Biochemist: The target is a restriction endonuclease type II DpnII-like domain-containing protein: MAECIKCGQFTKYNGGLCTKCYNEKNNKDSGPEDKDIDEDEDEGGLTENERKYRYGMIKGRIAETLIQELFLSLEYNVFRYGMENTIPGIMELLKGVRSDVSQHIRRMPDFVIQHPKTKEVYFIEVKFRASGDFKKKDLPKDYPYENAYIILVSKKHIKCLTVQELLDGKEITPESRNYLGNRKEFDLDKDVIIDFCNFAIQFFESV

The starting binder is a nanobody, numbered sequentially along its chain: EVQLVESGGGVVQPGGSLRLSCVASRIIISIRVMAWYRQTPGNQRDWLATIVSFGFQVYADSVKGRFTVSRDNAKNTVYLQMNSLRPEDTALYYCRDRTNNYWGQGTLVTVSS

The two are predicted to dock like this:
Amino acid sequence: MAECIKCGQFTKYNGGLCTKCYNEKNNKDSGPEDKDIDEDEDEGGLTENERKYRYGMIKGRIAETLIQELFLSLEYNVFRYGMENTIPGIMELLKGVRSDVSQHIRRMPDFVIQHPKTKEVYFIEVKFRASGDFKKKDLPKDYPYENAYIILVSKKHIKCLTVQELLDGKEITPESRNYLGNRKEFDLDKDVIIDFCNFAIQFFESV
Amino acid sequence: EVQLVESGGGVVQPGGSLRLSCVASRIIISIRVMAWYRQTPGNQRDWLATIVSFGFQVYADSVKGRFTVSRDNAKNTVYLQMNSLRPEDTALYYCRDRTNNYWGQGTLVTVSS
């Protein structure tokens, strides 16, 4: 058990916030959010909203691991980058800070990868979305890494656009054809990517 | 200390088979990305095959259909089954933990008549 980083009460599962503060924060204006107050089903553990939050976090971590292992298997160098991997505890230090530097730190992509032959480096941000949709509105406001690659893992496909392409109006949808294997700069073996996607789809369907 | 120990190398005739083993100590291979490489004199190490933590396998074109990577988690061992061996497969073969970047010492495979 740890103390809530907002109110000091003990917290169980809410990323450093107690259940009450977590539910209030999901409203985005510090006010209560009705769908966050489903406390009637106390099963001696997590509420339904807390379970959904945890499953989403787990699927996101699994997607990041799958993408990391894909690039490692294709002989890329892969470096975990993100704020907590680079500067432990930095989120607490940046609380309430709104400088350009703080925005870049908060929005660090998940990985830096390096192509095994050209040595070119890329920022990679991995997302999991069961819907298979990722659009400009899904980017954080004022996202500073315009050349970062968003890799969207869904139950049926793995697709990729840069942040700049999203800002320019391109979208990832279930019908779009922006498959990860089509990114020529990554020089990926398309048969390997197709086989990997089929394997990953089976994995996510079982969870 | 982490050790990767390859074995099973030796001399074999063209068309023959060998199974290489890589026994790991002080790491758990079931949660690692493990790979095989080979090196001939005067050349850099060539990647051959990779097995990821969840079981997906990737092969270099030069060995597809002839080599198979596998893992026995109970023995903490990675295998490379090499079939239909050719003289150009003669090399020092290395096991590597790609997740932590550890290398084994190598095991020599010689394919000659």
């Amino acid at each position: 058990m740890a103390e809530c980083i907002k109110c000091g009460q003990f917290t169980k599962y809410n990323g450093g916030l107690c259940t009450k503060c977590y539910n209030e924060k999901n409203n985005k204006d510090s006010g209560p959010e009705d769908k966050d107050i489903d406390e009637d089903e106390d099963e001696g553990g997590l509420t339904e909203n807390e379970r959904k939050y945890r499953y989403g976090m787990i699927k996101g971590r699994i997607a990041e691991t799958l993408i990391q292992e894909l690039f490692l298997s294709l002989e890329y160098n892969v470096f975990r980058y993100g704020m907590e991997n680079t500067i432990p505890g930095i989120m607490e230090l940046l609380k309430g800070v709104r400088s350009d530097v703080s925005q870049h730190i908060r929005r660090m992509p998940d990985f830096v990868i390096q192509h095994p032959k050209t040595k070119e480096v890329y920022f990679i941000e991995v997302k999991f979305r069961a819907s298979g949709d990722f659009k400009k509105k899904d980017l954080p406001k004022d996202y500073p890494y315009e050349n970062a690659y968003i890799i969207l893992v869904s139950k049926k496909h793995i697709k990729c656009l840069t942040v700049q392409e999203l800002l320019d109006g391109k979208e990832i949808t279930p019908e779009s054809r922006n498959y990860l294997g089509n990114r020529k700069e990554f020089d990926l073996d398309k048969d390997v990517i197709i086989d990997f996607c089929n394997f990953a789809i089976q994995f996510f369907e079982s969870v | 200390e982490v050790q990767l120990v390859e074995s099973g190398g030796g001399v074999v005739q063209p068309g023959g088979s060998l199974r290489l083993s890589c026994v790991a100590s002080r790491i758990i291979i079931s949660i690692r990305v493990m790979a095989w490489y080979r090196q001939t004199p005067g050349n850099q190490r060539d990647w051959l095959a990779t097995i990821v933590s969840f079981g997906f396998q990737v092969y270099a074109d030069s060995v597809k259909g002839r080599f198979t990577v596998s893992r026995d988690n109970a023995k903490n061992t990675v295998y490379l089954q090499m079939n239909s061996l050719r003289p150009e497969d003669t090399a020092l073969y290395y096991c590597r933990d790609r997740t932590n970047n550890y290398w084994g010492q190598g095991t020599l495979v010689t394919v000659s008549s």

Structural biologist: Every structure and binding outcome here is computed, and none is measured.

Biochemist: Does F54P, in CDR2, make the binder hold the target better?

Structural biologist: No, predicted binding falls sharply. Binder F54 rests against target L66, E69, F196 and F199, a mostly greasy patch. With proline, no reliable pose emerges, perhaps because it removes the aromatic surface and constrains the loop.

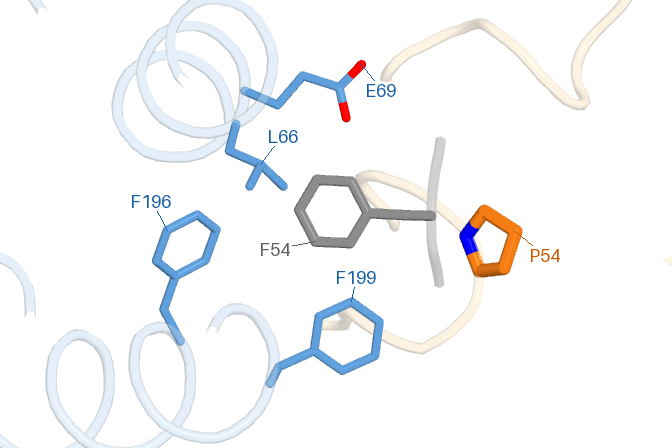
F54P laid onto the template's pose near target L66, E69, F196 and F199, with the old side chain gray, the new one orange and target residues blue. In every panel, a dashed line is a polar contact in that particular model; the description keeps to bonds found in a majority of the models.

Biochemist: What would you expect from I29V, in CDR1?

Structural biologist: Stronger predicted binding, so this variant becomes the template. Neither side chain keeps a steady hold on the target. However, binder R32 gains a hydrogen bond to target Q68 and a salt bridge with E69, despite nearing the like-charged R80. The smaller valine may let the loop settle differently.

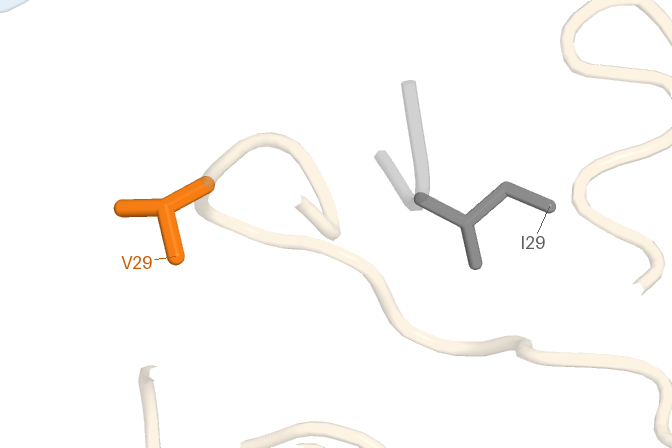
I29V, with the old binder laid onto the new pose and no target residue close enough to draw.

Biochemist: Say we add V52P, in CDR2. Gain, loss, or no real change?

Structural biologist: A predicted loss. Binder V52 lies against target E69, whereas proline only grazes E69 and S73. Binder R32 also loses its bonds to Q68 and E69, suggesting the disturbance spreads to CDR1.

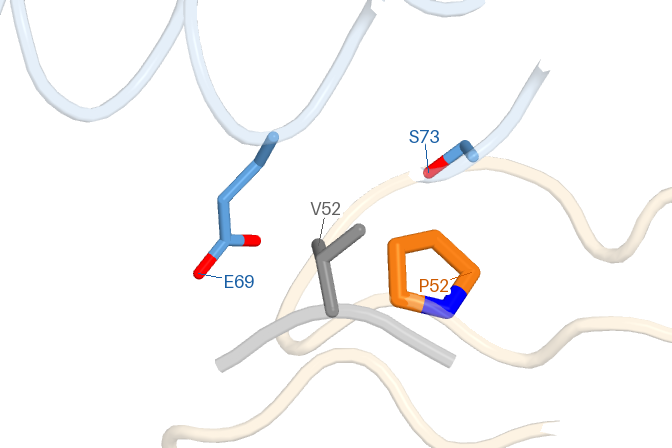
V52P beside target E69 and S73.

Biochemist: Would F54R be worth keeping?

Structural biologist: No, modelled binding declines steeply. In this template, binder F54 nestles against target L66, F199 and F203. Arginine leaves the model without a convincing pose, probably because a charge suits those nonpolar neighbors poorly.

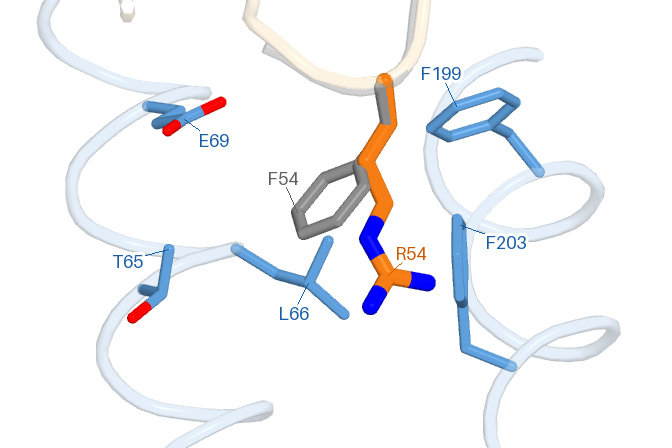
F54R laid onto the template's pose near target T65, L66, E69, F199 and F203.

Biochemist: Would T50I, in CDR2, bind more weakly than the template, or more strongly?

Structural biologist: Far more weakly, by prediction. Isoleucine touches target S73 just as threonine does, and binder R98 gains a hydrogen bond to the backbone of target L72. But binder R32 lets go of target Q68 and E69. Extra bulk may shift the binder, though the contacts don't fully explain so large a drop.

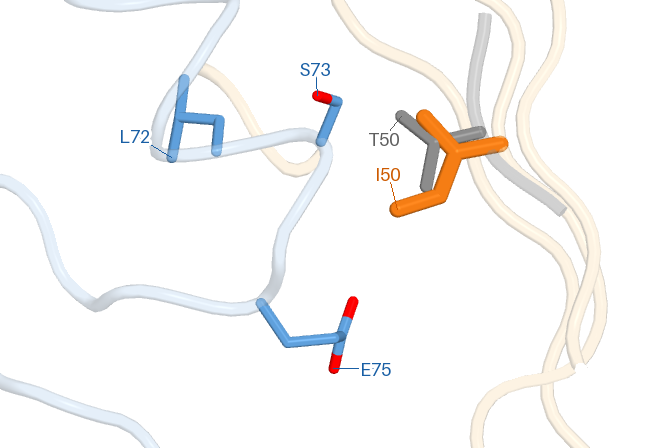
T50I beside target L72, S73 and E75.

Biochemist: Is T50N likely to be harmful?

Structural biologist: Yes, it is predicted to be very harmful. Threonine's fit against target S73 gives way to an uncertain pose. Since polar asparagine and greasy isoleucine both fare badly, the position may need threonine's compact shape.

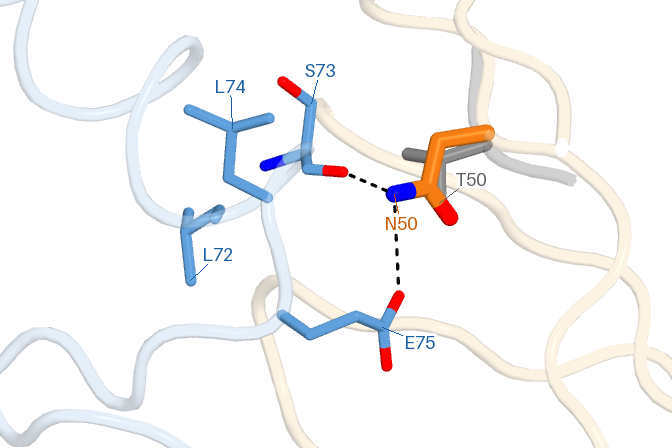
T50N beside target L72, S73, L74 and E75.

Biochemist: Does S53Y, in CDR2, improve binding?

Structural biologist: No, computed binding is much worse. Binder S53 hydrogen-bonds to target E69 through both backbone and side chain. Tyrosine yields no dependable pose, presumably because its hydroxyl sits too far out to recreate that close grip.

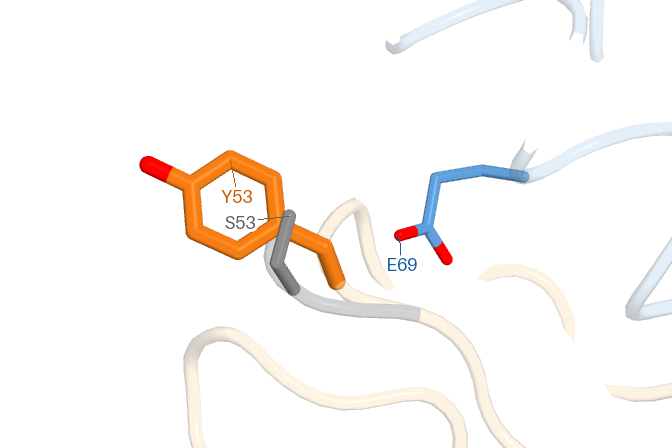
S53Y beside target E69.

Biochemist: What should we expect from V58Y, also in CDR2?

Structural biologist: Expect stronger binding, and this swap joins I29V in the template. Valine reaches only target V192, while tyrosine spans S73, V192, D195 and F196 and hydrogen-bonds to D195. A ring with a polar tip seems well matched to this mixed surface. Meanwhile, binder V52 trades target E69 for F196, and binder F56 gives up V192.

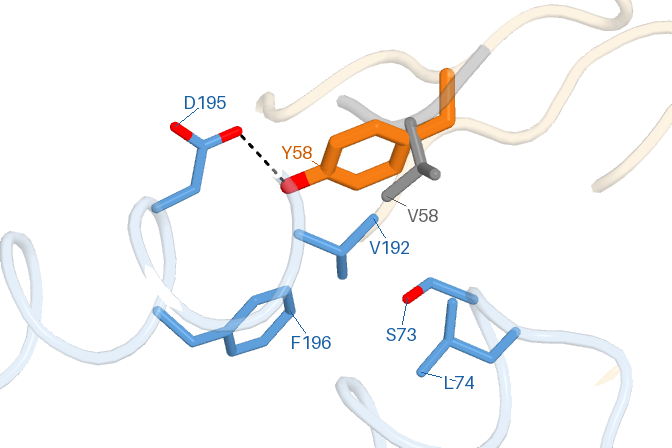
V58Y among target S73, L74, V192, D195 and F196.

Biochemist: Suppose the binder carries I31M, in CDR1. Gain, loss, or neither?

Structural biologist: No real predicted change, so the template stays. Neither isoleucine nor methionine consistently touches the target, which may be why the swap matters little.

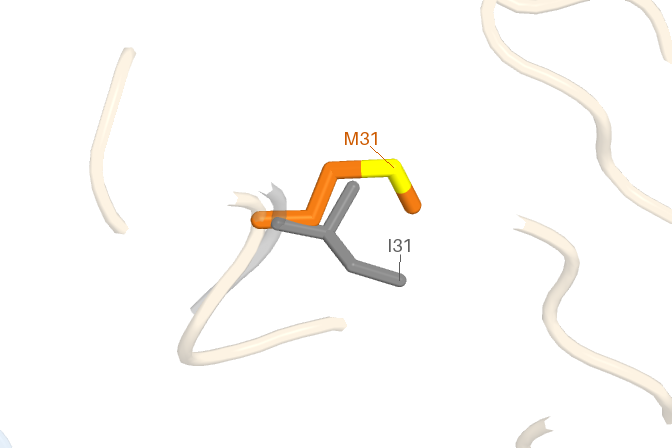
I31M, with no target residue close enough to draw.

Biochemist: Is F56N, in CDR2, worth adopting?

Structural biologist: No, predicted binding declines. Binder F56 covers target D195, F196 and F199. Asparagine offers only a hydrogen bond to D195, and binder R32 loses its links to target Q68 and E69. The new bond apparently cannot make up for the missing ring.

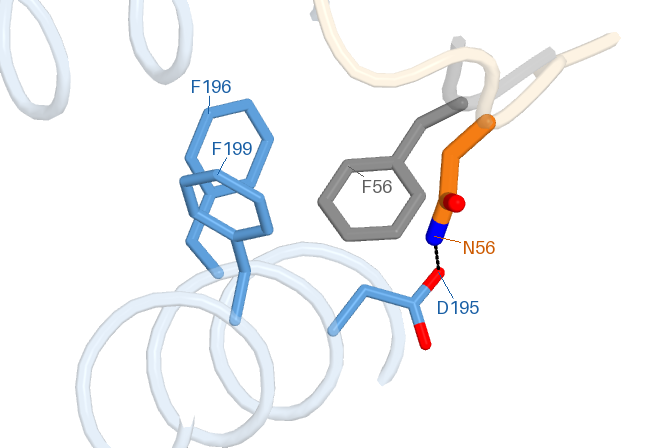
F56N beside target D195, F196 and F199.

Biochemist: Would V52Y bind more weakly or more strongly?

Structural biologist: Much more weakly, the predictions say. Binder V52 now sits against target F196, and with tyrosine the binder finds no credible placement. Together with the proline result, that suggests a tight spot needing a small side chain and an undisturbed backbone.

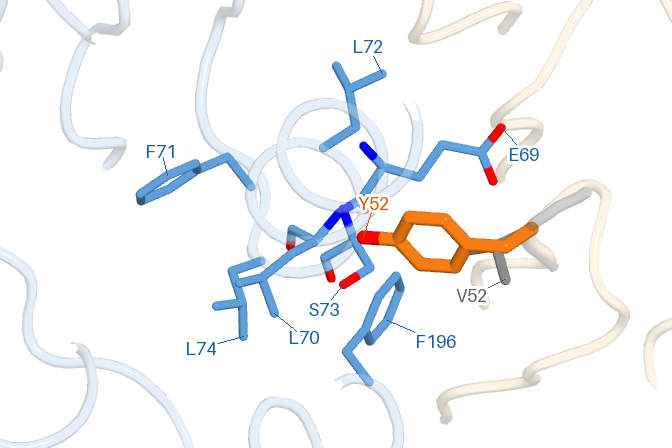
V52Y laid onto the template's pose near target E69, L72, S73 and F196.

Biochemist: Is F56V likely to hurt?

Structural biologist: Yes, modelled binding weakens. Valine merely brushes target D195 and misses F196 and F199. Binder R32 again loses target Q68 and E69, and binder F54 slips off L66. Being hydrophobic seems insufficient here without phenylalanine's reach.

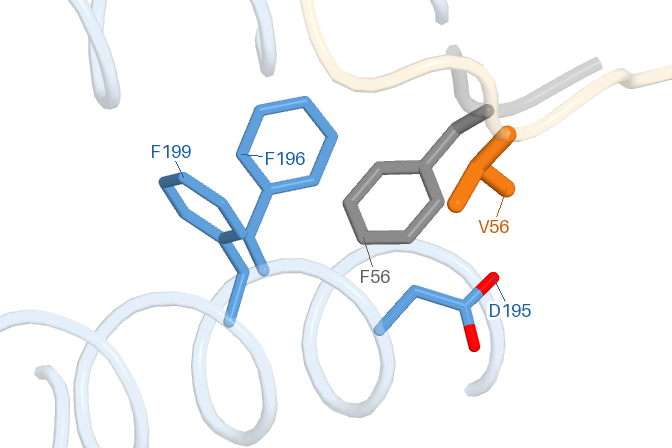
F56V beside target D195, F196 and F199.

Biochemist: Does R98Q, in CDR3, help binding?

Structural biologist: No, predicted binding drops heavily. Binder R98 leans on target L72, forms a salt bridge with E75 and hydrogen-bonds to the backbone of Y76. Glutamine, shorter and uncharged, cannot form that bridge, which may be why the pose becomes unreliable.

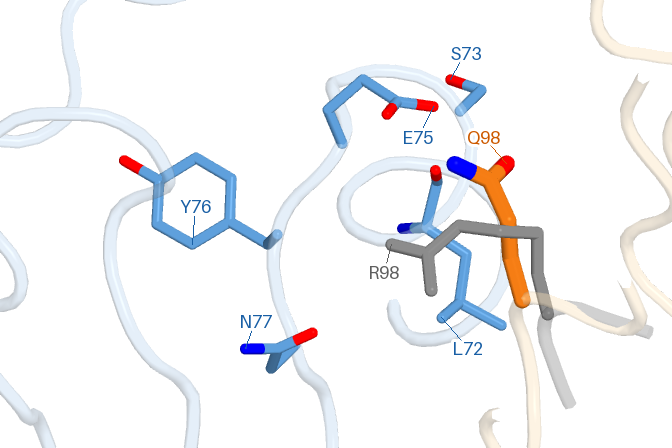
R98Q laid onto the template's pose near target L72, S73, E75, Y76 and N77.

Biochemist: What would you expect from R98G?

Structural biologist: Expect far weaker binding, again without a trustworthy pose. Glycine has no side chain to meet target L72, E75 or Y76. Both swaps point to a need for arginine's length and charge.

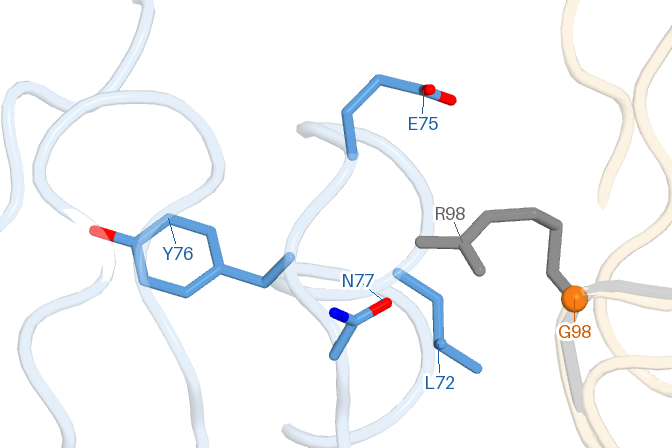
R98G laid onto the template's pose near target L72, E75, Y76 and N77.

Biochemist: Say we introduce F54Y. Gain, loss, or no real change?

Structural biologist: A computed loss, though milder than with proline or arginine. Tyrosine keeps phenylalanine's contacts with target L66, F196 and F199 but drops E69, while binder R32 gains packing against target T65 and E69. The ring seems to preserve the pose, but its hydroxyl may be unwelcome in this greasy patch.

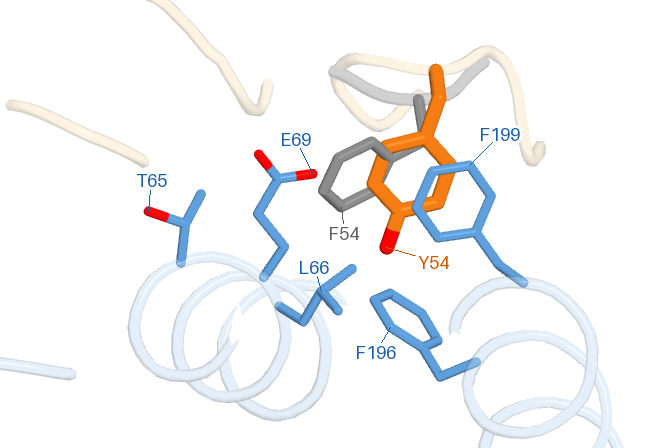
F54Y among target T65, L66, E69, F196 and F199.

Biochemist: Which design comes out best overall?

Structural biologist: The I29V+V58Y variant, predicted to bind far better than the start, although its modelled interface is only moderately confident: EVQLVESGGGVVQPGGSLRLSCVASRIIVSIRVMAWYRQTPGNQRDWLATIVSFGFQYYADSVKGRFTVSRDNAKNTVYLQMNSLRPEDTALYYCRDRTNNYWGQGTLVTVSS

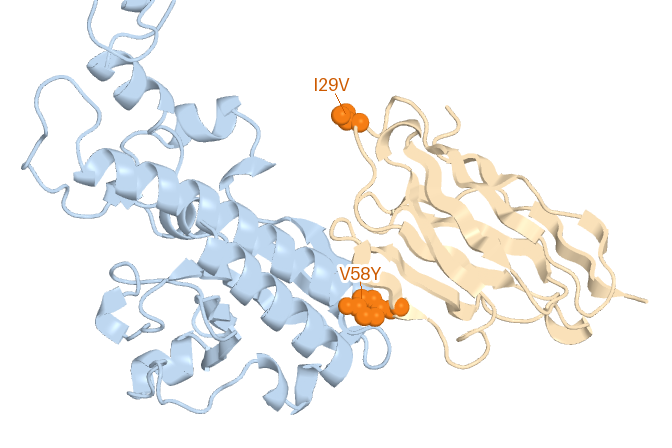
The final complex, with the target pale blue, the binder pale orange and the side chains that differ from the start as orange spheres.

Biochemist: So what does this target want from a binder?

Structural biologist: The predictions favor aromatic CDR2 side chains against its helices: phenylalanine at binder positions 54 and 56 over the patch around target F196 and F199, and tyrosine at 58, bonding to target D195.

They also favor partners for two target glutamates. E69 pairs with binder S53 and R32, and E75 with binder R98 and framework Y37. Binder V33 and W47 add packing, though no swap tests them or directly probes R32 or Y37. Valine is preferred at binder position 29, probably for an indirect reason.

In the binder, the models argue for keeping T50, V52 and S53 compact, and against proline at 52 or 54, charge or a hydroxyl at 54, shrinking F56, or giving up R98.